A minibinder against thioredoxin

The starting design is a 92-residue minibinder that lays its second strand across the active-site face of a eukaryotic thioredoxin, the small protein that reduces disulfides in other proteins. All the structures here are computer models, and every effect on binding is predicted from them rather than measured.

Target sequence: MVHHVKDQGDLEAKLTEAGASLVVIDFFATWCGPCKIIAPKLEELSAEYPDVVFLKVDVDECEDIATDYNISAMPTFVFIKNKEKVESFSGASYDLLKEKVLKLK

Starting binder: MYSIEAEVKAGDKVIPLAIPITKKEYEKAKKDPKVLVAIVNEKLKDMPNVKVEYDKLGEIEKEEKAINYYYKARNPETGEPLKVRLSLINEQ

Predicted starting complex, target first:
């Protein structure tokens, strides 16, 4: 299940609850065609790896979070362990997304 | 909502992404495709695994909410030729 982040407090709570587990954040927008295409595959991936925390952030709803992460293109996937960003990439590639999840989980 | 949908190179794959732009940027890019490419290059300049050199504009296809620009491009790291699309989008 991919959790839709509501605000900065919600994001902080999810990062804290994750502990040492891998967190994947999908930065998206509702107008973003590539984001819409990959979204169902992200849900599928979240079900396949229940030990990984999957979050999504709408950059228009959470402009402050998007600015903090310096998001300039979508989708952007940010990978976090122990509250630290360990990797990121942009673009709707399920293959690359799954590769990074397997590497970092 | 104004955006550019770009096809970029990541490893051996061409993948899509979307770039938000302002109305001012949209209008400038609509008038001059060199501005379109300049915006894309500026927005993506800090992405280490995503780079495309847009060499030659080919066909332009106009749709209701998008203008599609088809480029002959290349991977600057390998010189590999690519055919990619930039789409200038107005979702009003």
């Amino acid at each position: 299940m991919v959790h839709h982040v509501k605000d900065q407090g919600d994001l902080e709570a999810k990062l804290t609850e994750a502990g040492a587990s891998l967190v994947v954040i999908d930065f998206f927008a509702t107008w973003c065609g590539p984001c819409k295409i990959i979204a169902p595959k992200l849900e599928e991936l979240s079900a396949e790896y229940p030990d990984v925390v999957f979050l999504k952030v709408d950059v228009d709803e959470c402009e402050d979070i998007a600015t903090d992460y310096n998001i300039s293109a979508m989708p952007t996937f940010v990978f976090i362990k122990n509250k630290e960003k360990v990797e990121s990439f942009s673009g709707a590639s399920y293959d690359l997304l799954k590769e990074k999840v397997l590497k970092l989980k | 909502m104004y955006s550019i949908e770009a096809e970029v190179k990541a490893g051996d794959k061409v993948i899509p992404l979307a770039i938000p732009i302002t109305k001012k940027e949209y209008e400038k890019a609509k008038k001059d495709p060199k501005v379109l490419v300049a915006i894309v290059n500026e927005k993506l300049k800090d992405m280490p695994n995503v780079k495309v050199e847009y060499d030659k504009l080919g066909e332009i296809e106009k749709e209701e909410k998008a203008i599609n620009y088809y480029y002959k491009a290349r991977n600057p790291e390998t010189g590999e030729p690519l055919k990619v699309r930039l789409s200038l989008i107005n979702e009003q």

The strand is held by main-chain hydrogen bonds, from binder P16 to target A92 and from binder A18 to target M74. Along it, binder I15 and L17 lie against the target's S90 to S93 stretch, while P16, A18 and P20 meet target P34, C32 and W31, respectively. From the binder's first strand, M1 and S3 reach target W31, and E5 reaches target P34. Around the edges, binder K13 pairs with target D95, binder K43 hydrogen-bonds to target S72, and binder M47 rests on target S90.

The first mutant changes L to T at position 17 of the binder, and predicted affinity is essentially unchanged. The leucine sits against target A73, S90 and G91, which the shorter threonine only grazes, and binder M47 also comes away from target S90. Threonine is comfortable in a strand, which may offset the thinner packing. The starting design remains the incumbent, the best design so far and the basis for the next mutant.

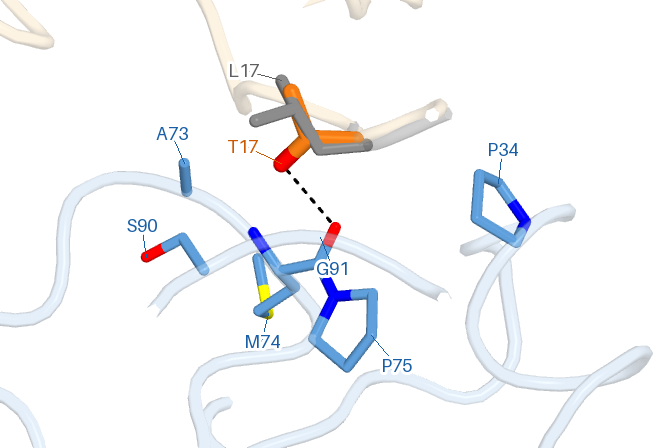
L to T at binder position 17, with the old side chain in gray, the new one in orange, and target residues including A73, S90 and G91 in blue. These views use one predicted model apiece and draw its polar contacts as dashes; some don't hold up in repeat predictions, and the text doesn't count them.

Changing K to S at position 43, in the binder's second helix, leaves predicted affinity about level. The hydrogen bond to target S72 comes from the binder's backbone, so serine makes it just as lysine does. The incumbent stands.

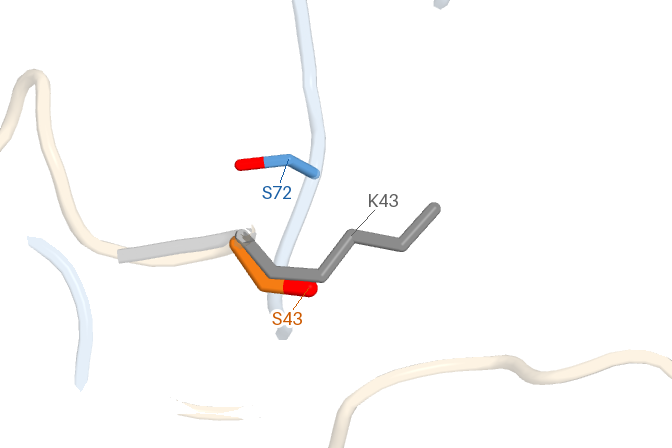
K to S at binder position 43, beside target S72.

With K to D at position 13, there is no appreciable predicted gain or loss. The salt bridge from the binder's second strand to target D95 gives way to two negative charges close together. That would ordinarily be unfavorable, so the pair probably matters little, perhaps because water screens it at the rim. K13 stays.

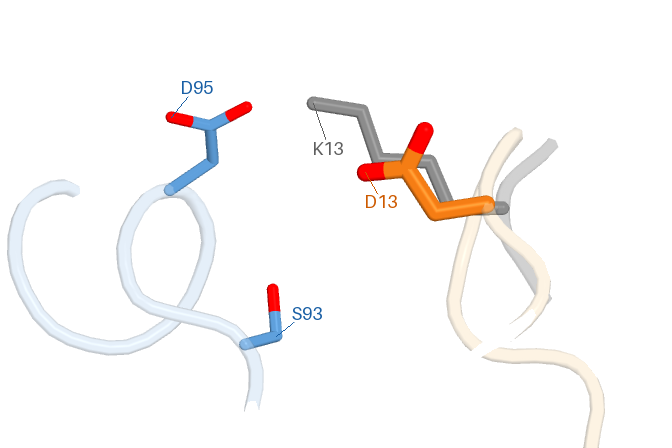
K to D at binder position 13, with target S93 and D95.

Next comes A to K at position 18, and predicted affinity falls. Lysine keeps alanine's contact with target C32 and the backbone bond to M74, and also reaches target W31. Meanwhile binder S3 loses W31, and binder L17 loses target A73 and S90. A plausible cost is bringing a charge onto this largely nonpolar patch without a partner. The incumbent keeps its alanine.

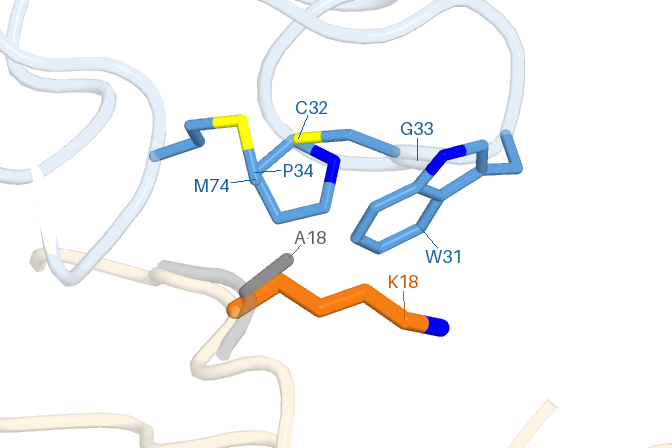
A to K at binder position 18, with target W31, C32, P34 and M74.

Changing I to N at position 19 brings a large predicted loss. The isoleucine, on the second strand, only brushes target W31, S72 and A73, whereas asparagine touches A73 and hydrogen-bonds to the backbone of S72. Further along the strand, however, binder K13, I15 and L17 lose target D95, S93 and A73, respectively. The isoleucine may do its real work within the binder, holding the strand in place, and it is retained.

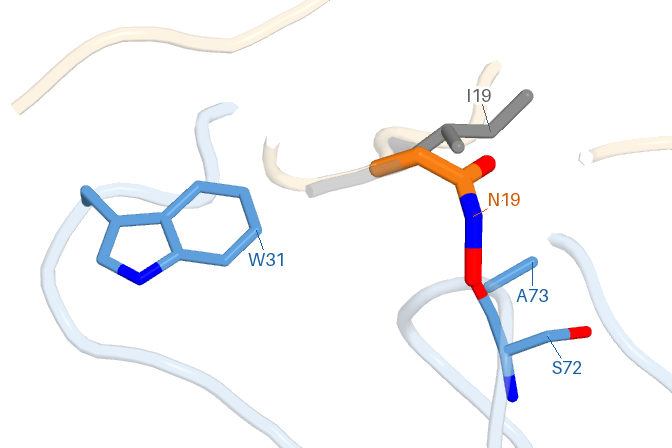
I to N at binder position 19, near target W31, S72 and A73.

For I to V at position 19, predicted affinity holds about steady. Valine settles against target A73, with no contacts lost elsewhere. Like isoleucine it is hydrophobic, beta-branched and well suited to a strand, so the missing carbon seems dispensable. The incumbent is unchanged.

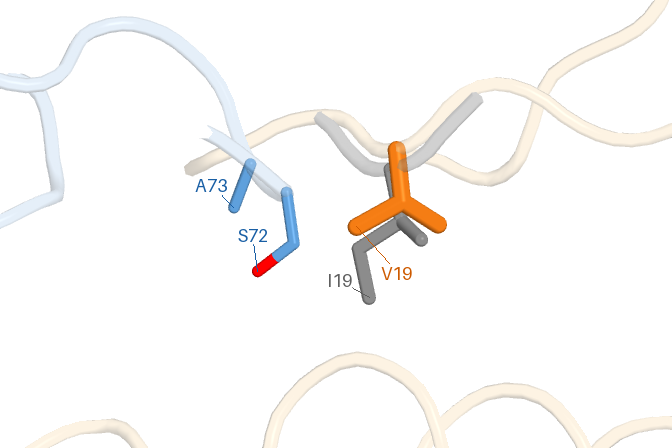
I to V at binder position 19, with target S72 and A73.

The mutant with K to G at position 43 has much the same predicted affinity as the incumbent. The hydrogen bond to target S72 disappears, leaving glycine only skimming S72 and A73, and binder L17 slips off target A73 and S90. Neither the lysine side chain nor that bond appears essential, but the change is not carried forward.

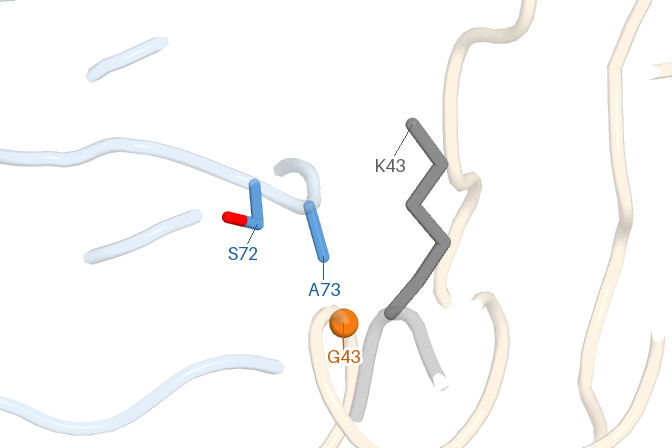
K to G at binder position 43, next to target S72 and A73.

Changing P to D at position 20 makes little difference to predicted affinity. Proline touches target W31 and M74, while aspartate keeps only W31 and comes near the like charge of target D60. Binder K13, I15 and L17 give up contacts, but binder I19 picks up target A73 and binder N49 picks up target F89. These shifts may roughly cancel, and P20 stays.

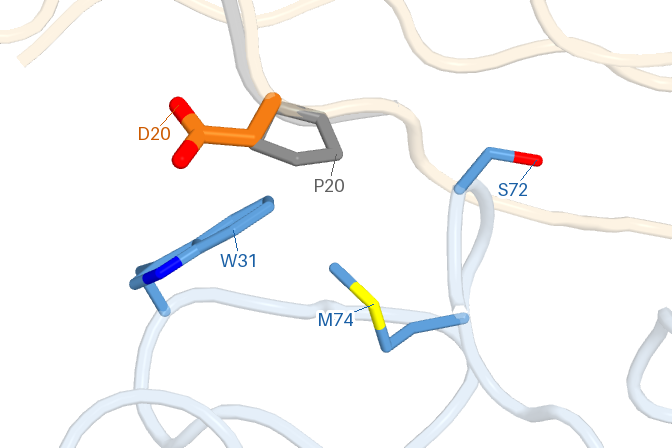
P to D at binder position 20, with target W31, S72 and M74.

With I to S at position 19, predicted affinity decreases sharply. Like asparagine, serine finds a hydrogen bond to the backbone of target S72, and again its neighbors loosen: binder I15 loses target S93, L17 loses target A73, and P20 loses target M74. The new polar bond apparently cannot replace what a hydrophobic side chain supplies here. The mutant is set aside.

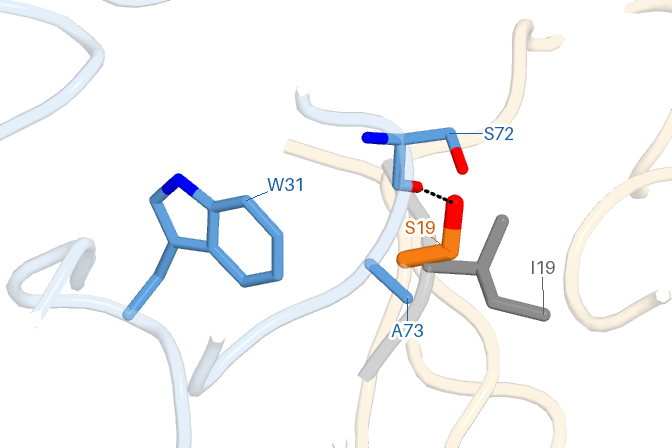
I to S at binder position 19, beside target W31, S72 and A73.

The change of I to H at position 15 is about neutral for predicted affinity. Isoleucine covers target G91 and S93. Histidine holds on to S93 alone, while binder A18 gains a contact with target W31. This stretch of small target residues seems to accept a polar ring as readily as an aliphatic group. The incumbent keeps I15.

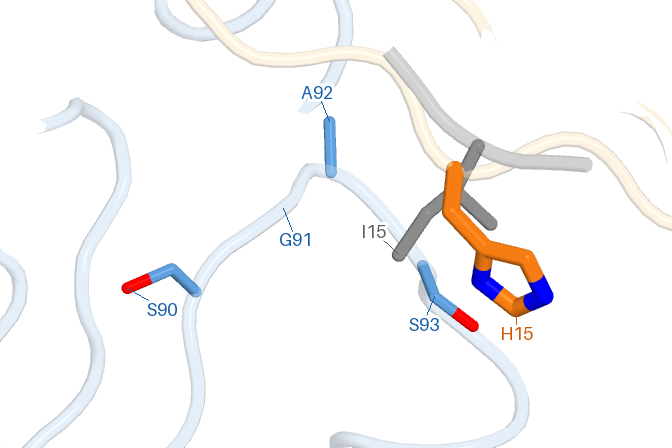
I to H at binder position 15, along target S90, G91, A92 and S93.

For I to R at position 19, predicted affinity is far lower. The modelling yields no reliable placement of the binder on the target, so there are no new contacts to interpret. A long, charged side chain would be expected to disturb a site that needs hydrophobic support, though that remains an inference. The change is dropped.

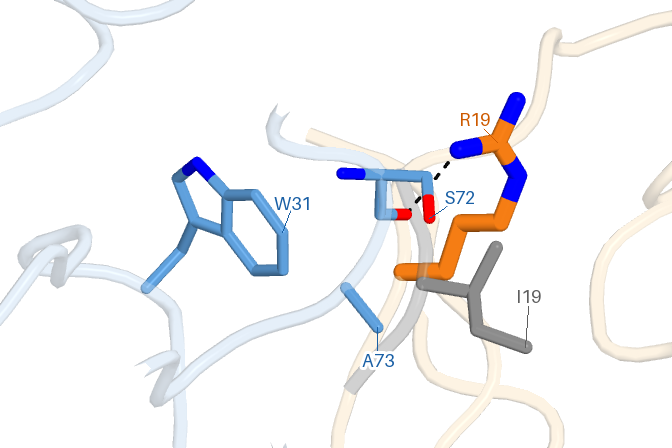
I to R at binder position 19, with target W31, S72 and A73.

Changing A to W at position 18 leaves predicted affinity roughly where it is. Tryptophan preserves the backbone bond to target M74 and spreads from C32 onto W31 and P34. Binder I19, K43 and N49 gain packing, while binder S3 and E5 lose target W31 and P34, and the K13 salt bridge opens. The ring may simply take over surface that the first strand already covers. It is not adopted, but it suggests that lysine's difficulty here is charge more than size.

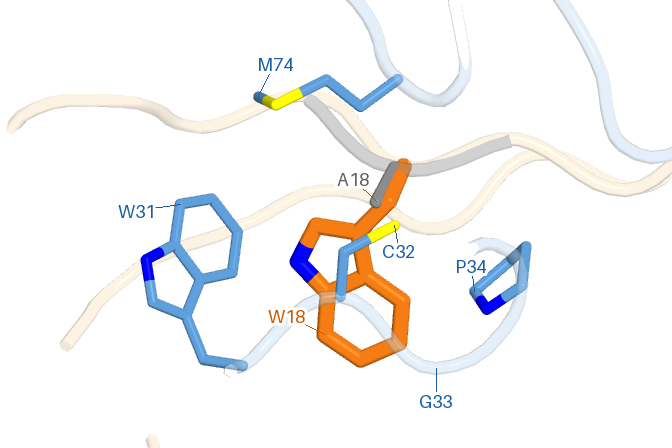
A to W at binder position 18, with target W31, C32, P34 and M74.

The change of I to A at position 19 gives a predicted loss. Alanine contacts target A73, but binder L17 loses target A73 and S90, and binder K13 loses target D95. Those contacts also vanish in neutral mutants, so they hardly explain the result alone. The series is more telling: valine substitutes for isoleucine, alanine costs something, and polar or charged residues cost much more. That order fits a need for branched hydrophobic bulk to support the strand, and I19 stays.

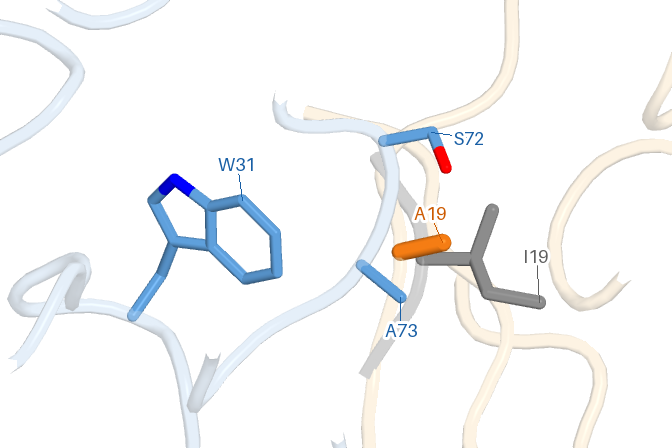
I to A at binder position 19, near target W31, S72 and A73.

With E to T at position 5, on the binder's first strand, predicted affinity hardly moves. Threonine leans on target P34 as glutamate does, and binder M47 adds a contact with target S72. Touching a proline ring presumably has no need of the charge. The starting design is still the incumbent.

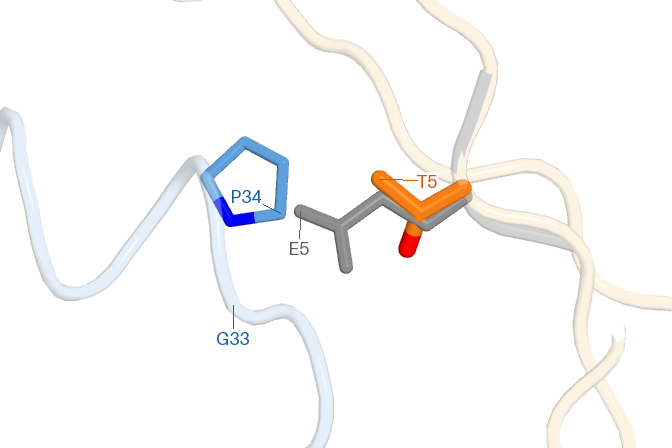
E to T at binder position 5, beside target G33 and P34.

Next is P to V at position 16, and predicted affinity rises. Valine keeps the contact with target P34 and the backbone bond to A92, although it no longer packs against A92. Binder A18 now reaches target P34 and binder N49 reaches target F89, while binder E5, K13 and I15 lose target P34, D95 and S93, respectively. This exchange does not clearly account for the gain. Valine favors strand geometry and restores the backbone NH that proline lacks, so the strand may sit more naturally. This mutant becomes the incumbent.

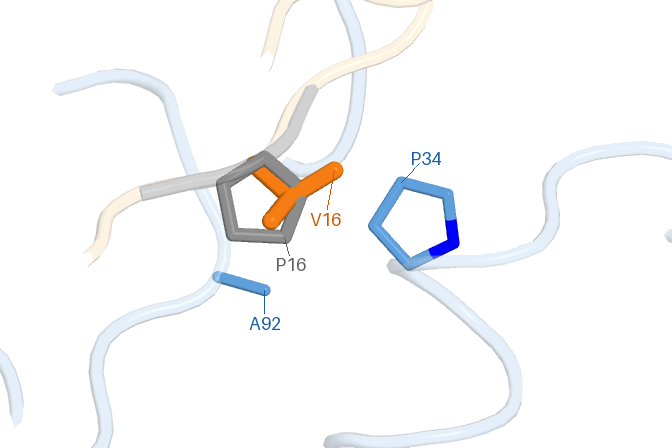
P to V at binder position 16, with target P34 and A92.

On that background, changing L to P at position 17 lowers predicted affinity. Leucine here touches target S90 and G91, and proline retains only G91. Binder N49 leaves target F89, although binder E5 and I15 recover target P34 and S93. Since threonine is tolerated at this position in the starting design with little packing, the likelier cause is proline's constrained backbone and missing NH in the middle of the strand. The incumbent keeps L17.

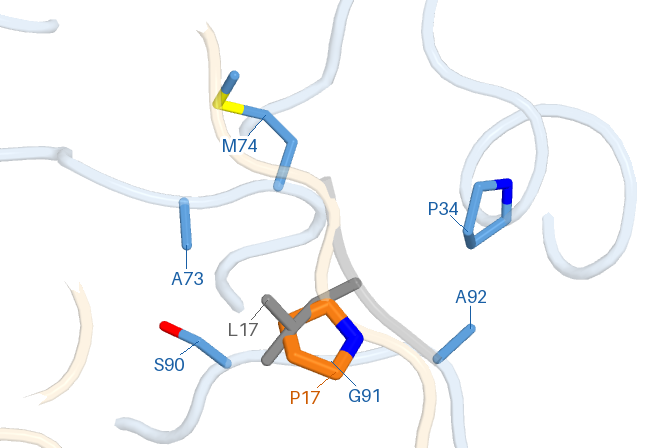
L to P at binder position 17, among target A73, M74, S90, G91 and A92.

With M to E at position 47, in a binder loop, predicted affinity increases over the incumbent. Methionine simply rests against target S90. Glutamate keeps that contact and adds hydrogen bonds to both the serine's side chain and its backbone, while binder N49 moves from target F89 to L96. A carboxylate is a good acceptor for a hydroxyl and a backbone NH, which probably explains the gain. The change is carried forward.

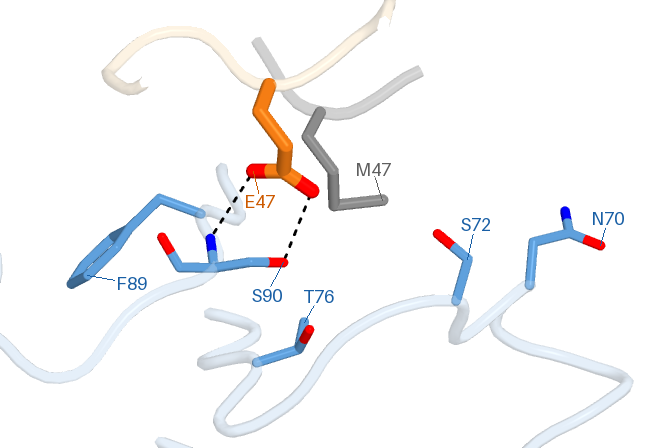
M to E at binder position 47, with target residues including S72, F89 and S90.

The best design overall therefore combines P to V at position 16 with M to E at position 47. Its predicted affinity is far higher than that of the starting design, and its interface is modelled with confidence.

Final binder: MYSIEAEVKAGDKVIVLAIPITKKEYEKAKKDPKVLVAIVNEKLKDEPNVKVEYDKLGEIEKEEKAINYYYKARNPETGEPLKVRLSLINEQ

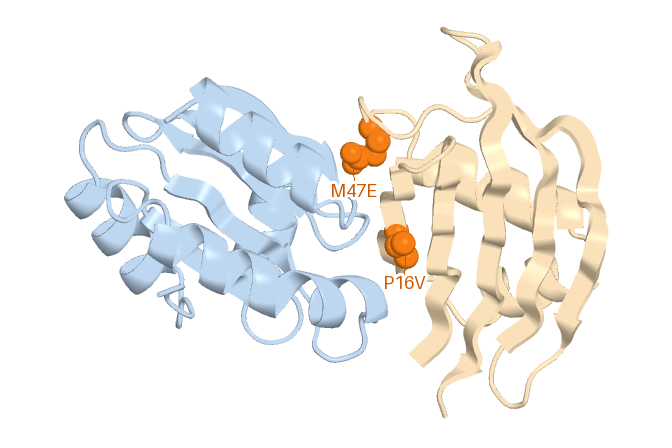
The final complex, with thioredoxin in pale blue, the binder in pale orange, and the changed binder side chains V16 and E47 as orange spheres.

What the predictions favor against this thioredoxin is a regular, well-supported strand whose backbone bonds to target A92 and M74 from binder positions 16 and 18. Valine is preferred to proline at 16, against target P34. Position 18 takes an uncharged side chain, either alanine or tryptophan, over target C32. Position 19 needs a branched hydrophobic residue, isoleucine or valine, despite its slight contact with the target. Beside the strand, glutamate at 47 is favored as a hydrogen-bonding partner for target S90.

The remaining packing comes from binder M1, S3 and P20 around target W31, binder I15 and L17 over target G91, and binder N49 on target L96. Binder positions 5, 13, 15, 20 and 43 tolerate the changes tried without a predicted gain, as does threonine at 17. The predictions argue against proline at 16 or 17, lysine at 18, alanine at 19 and, most strongly, a polar or charged residue at 19, even one that offers the target a new hydrogen bond.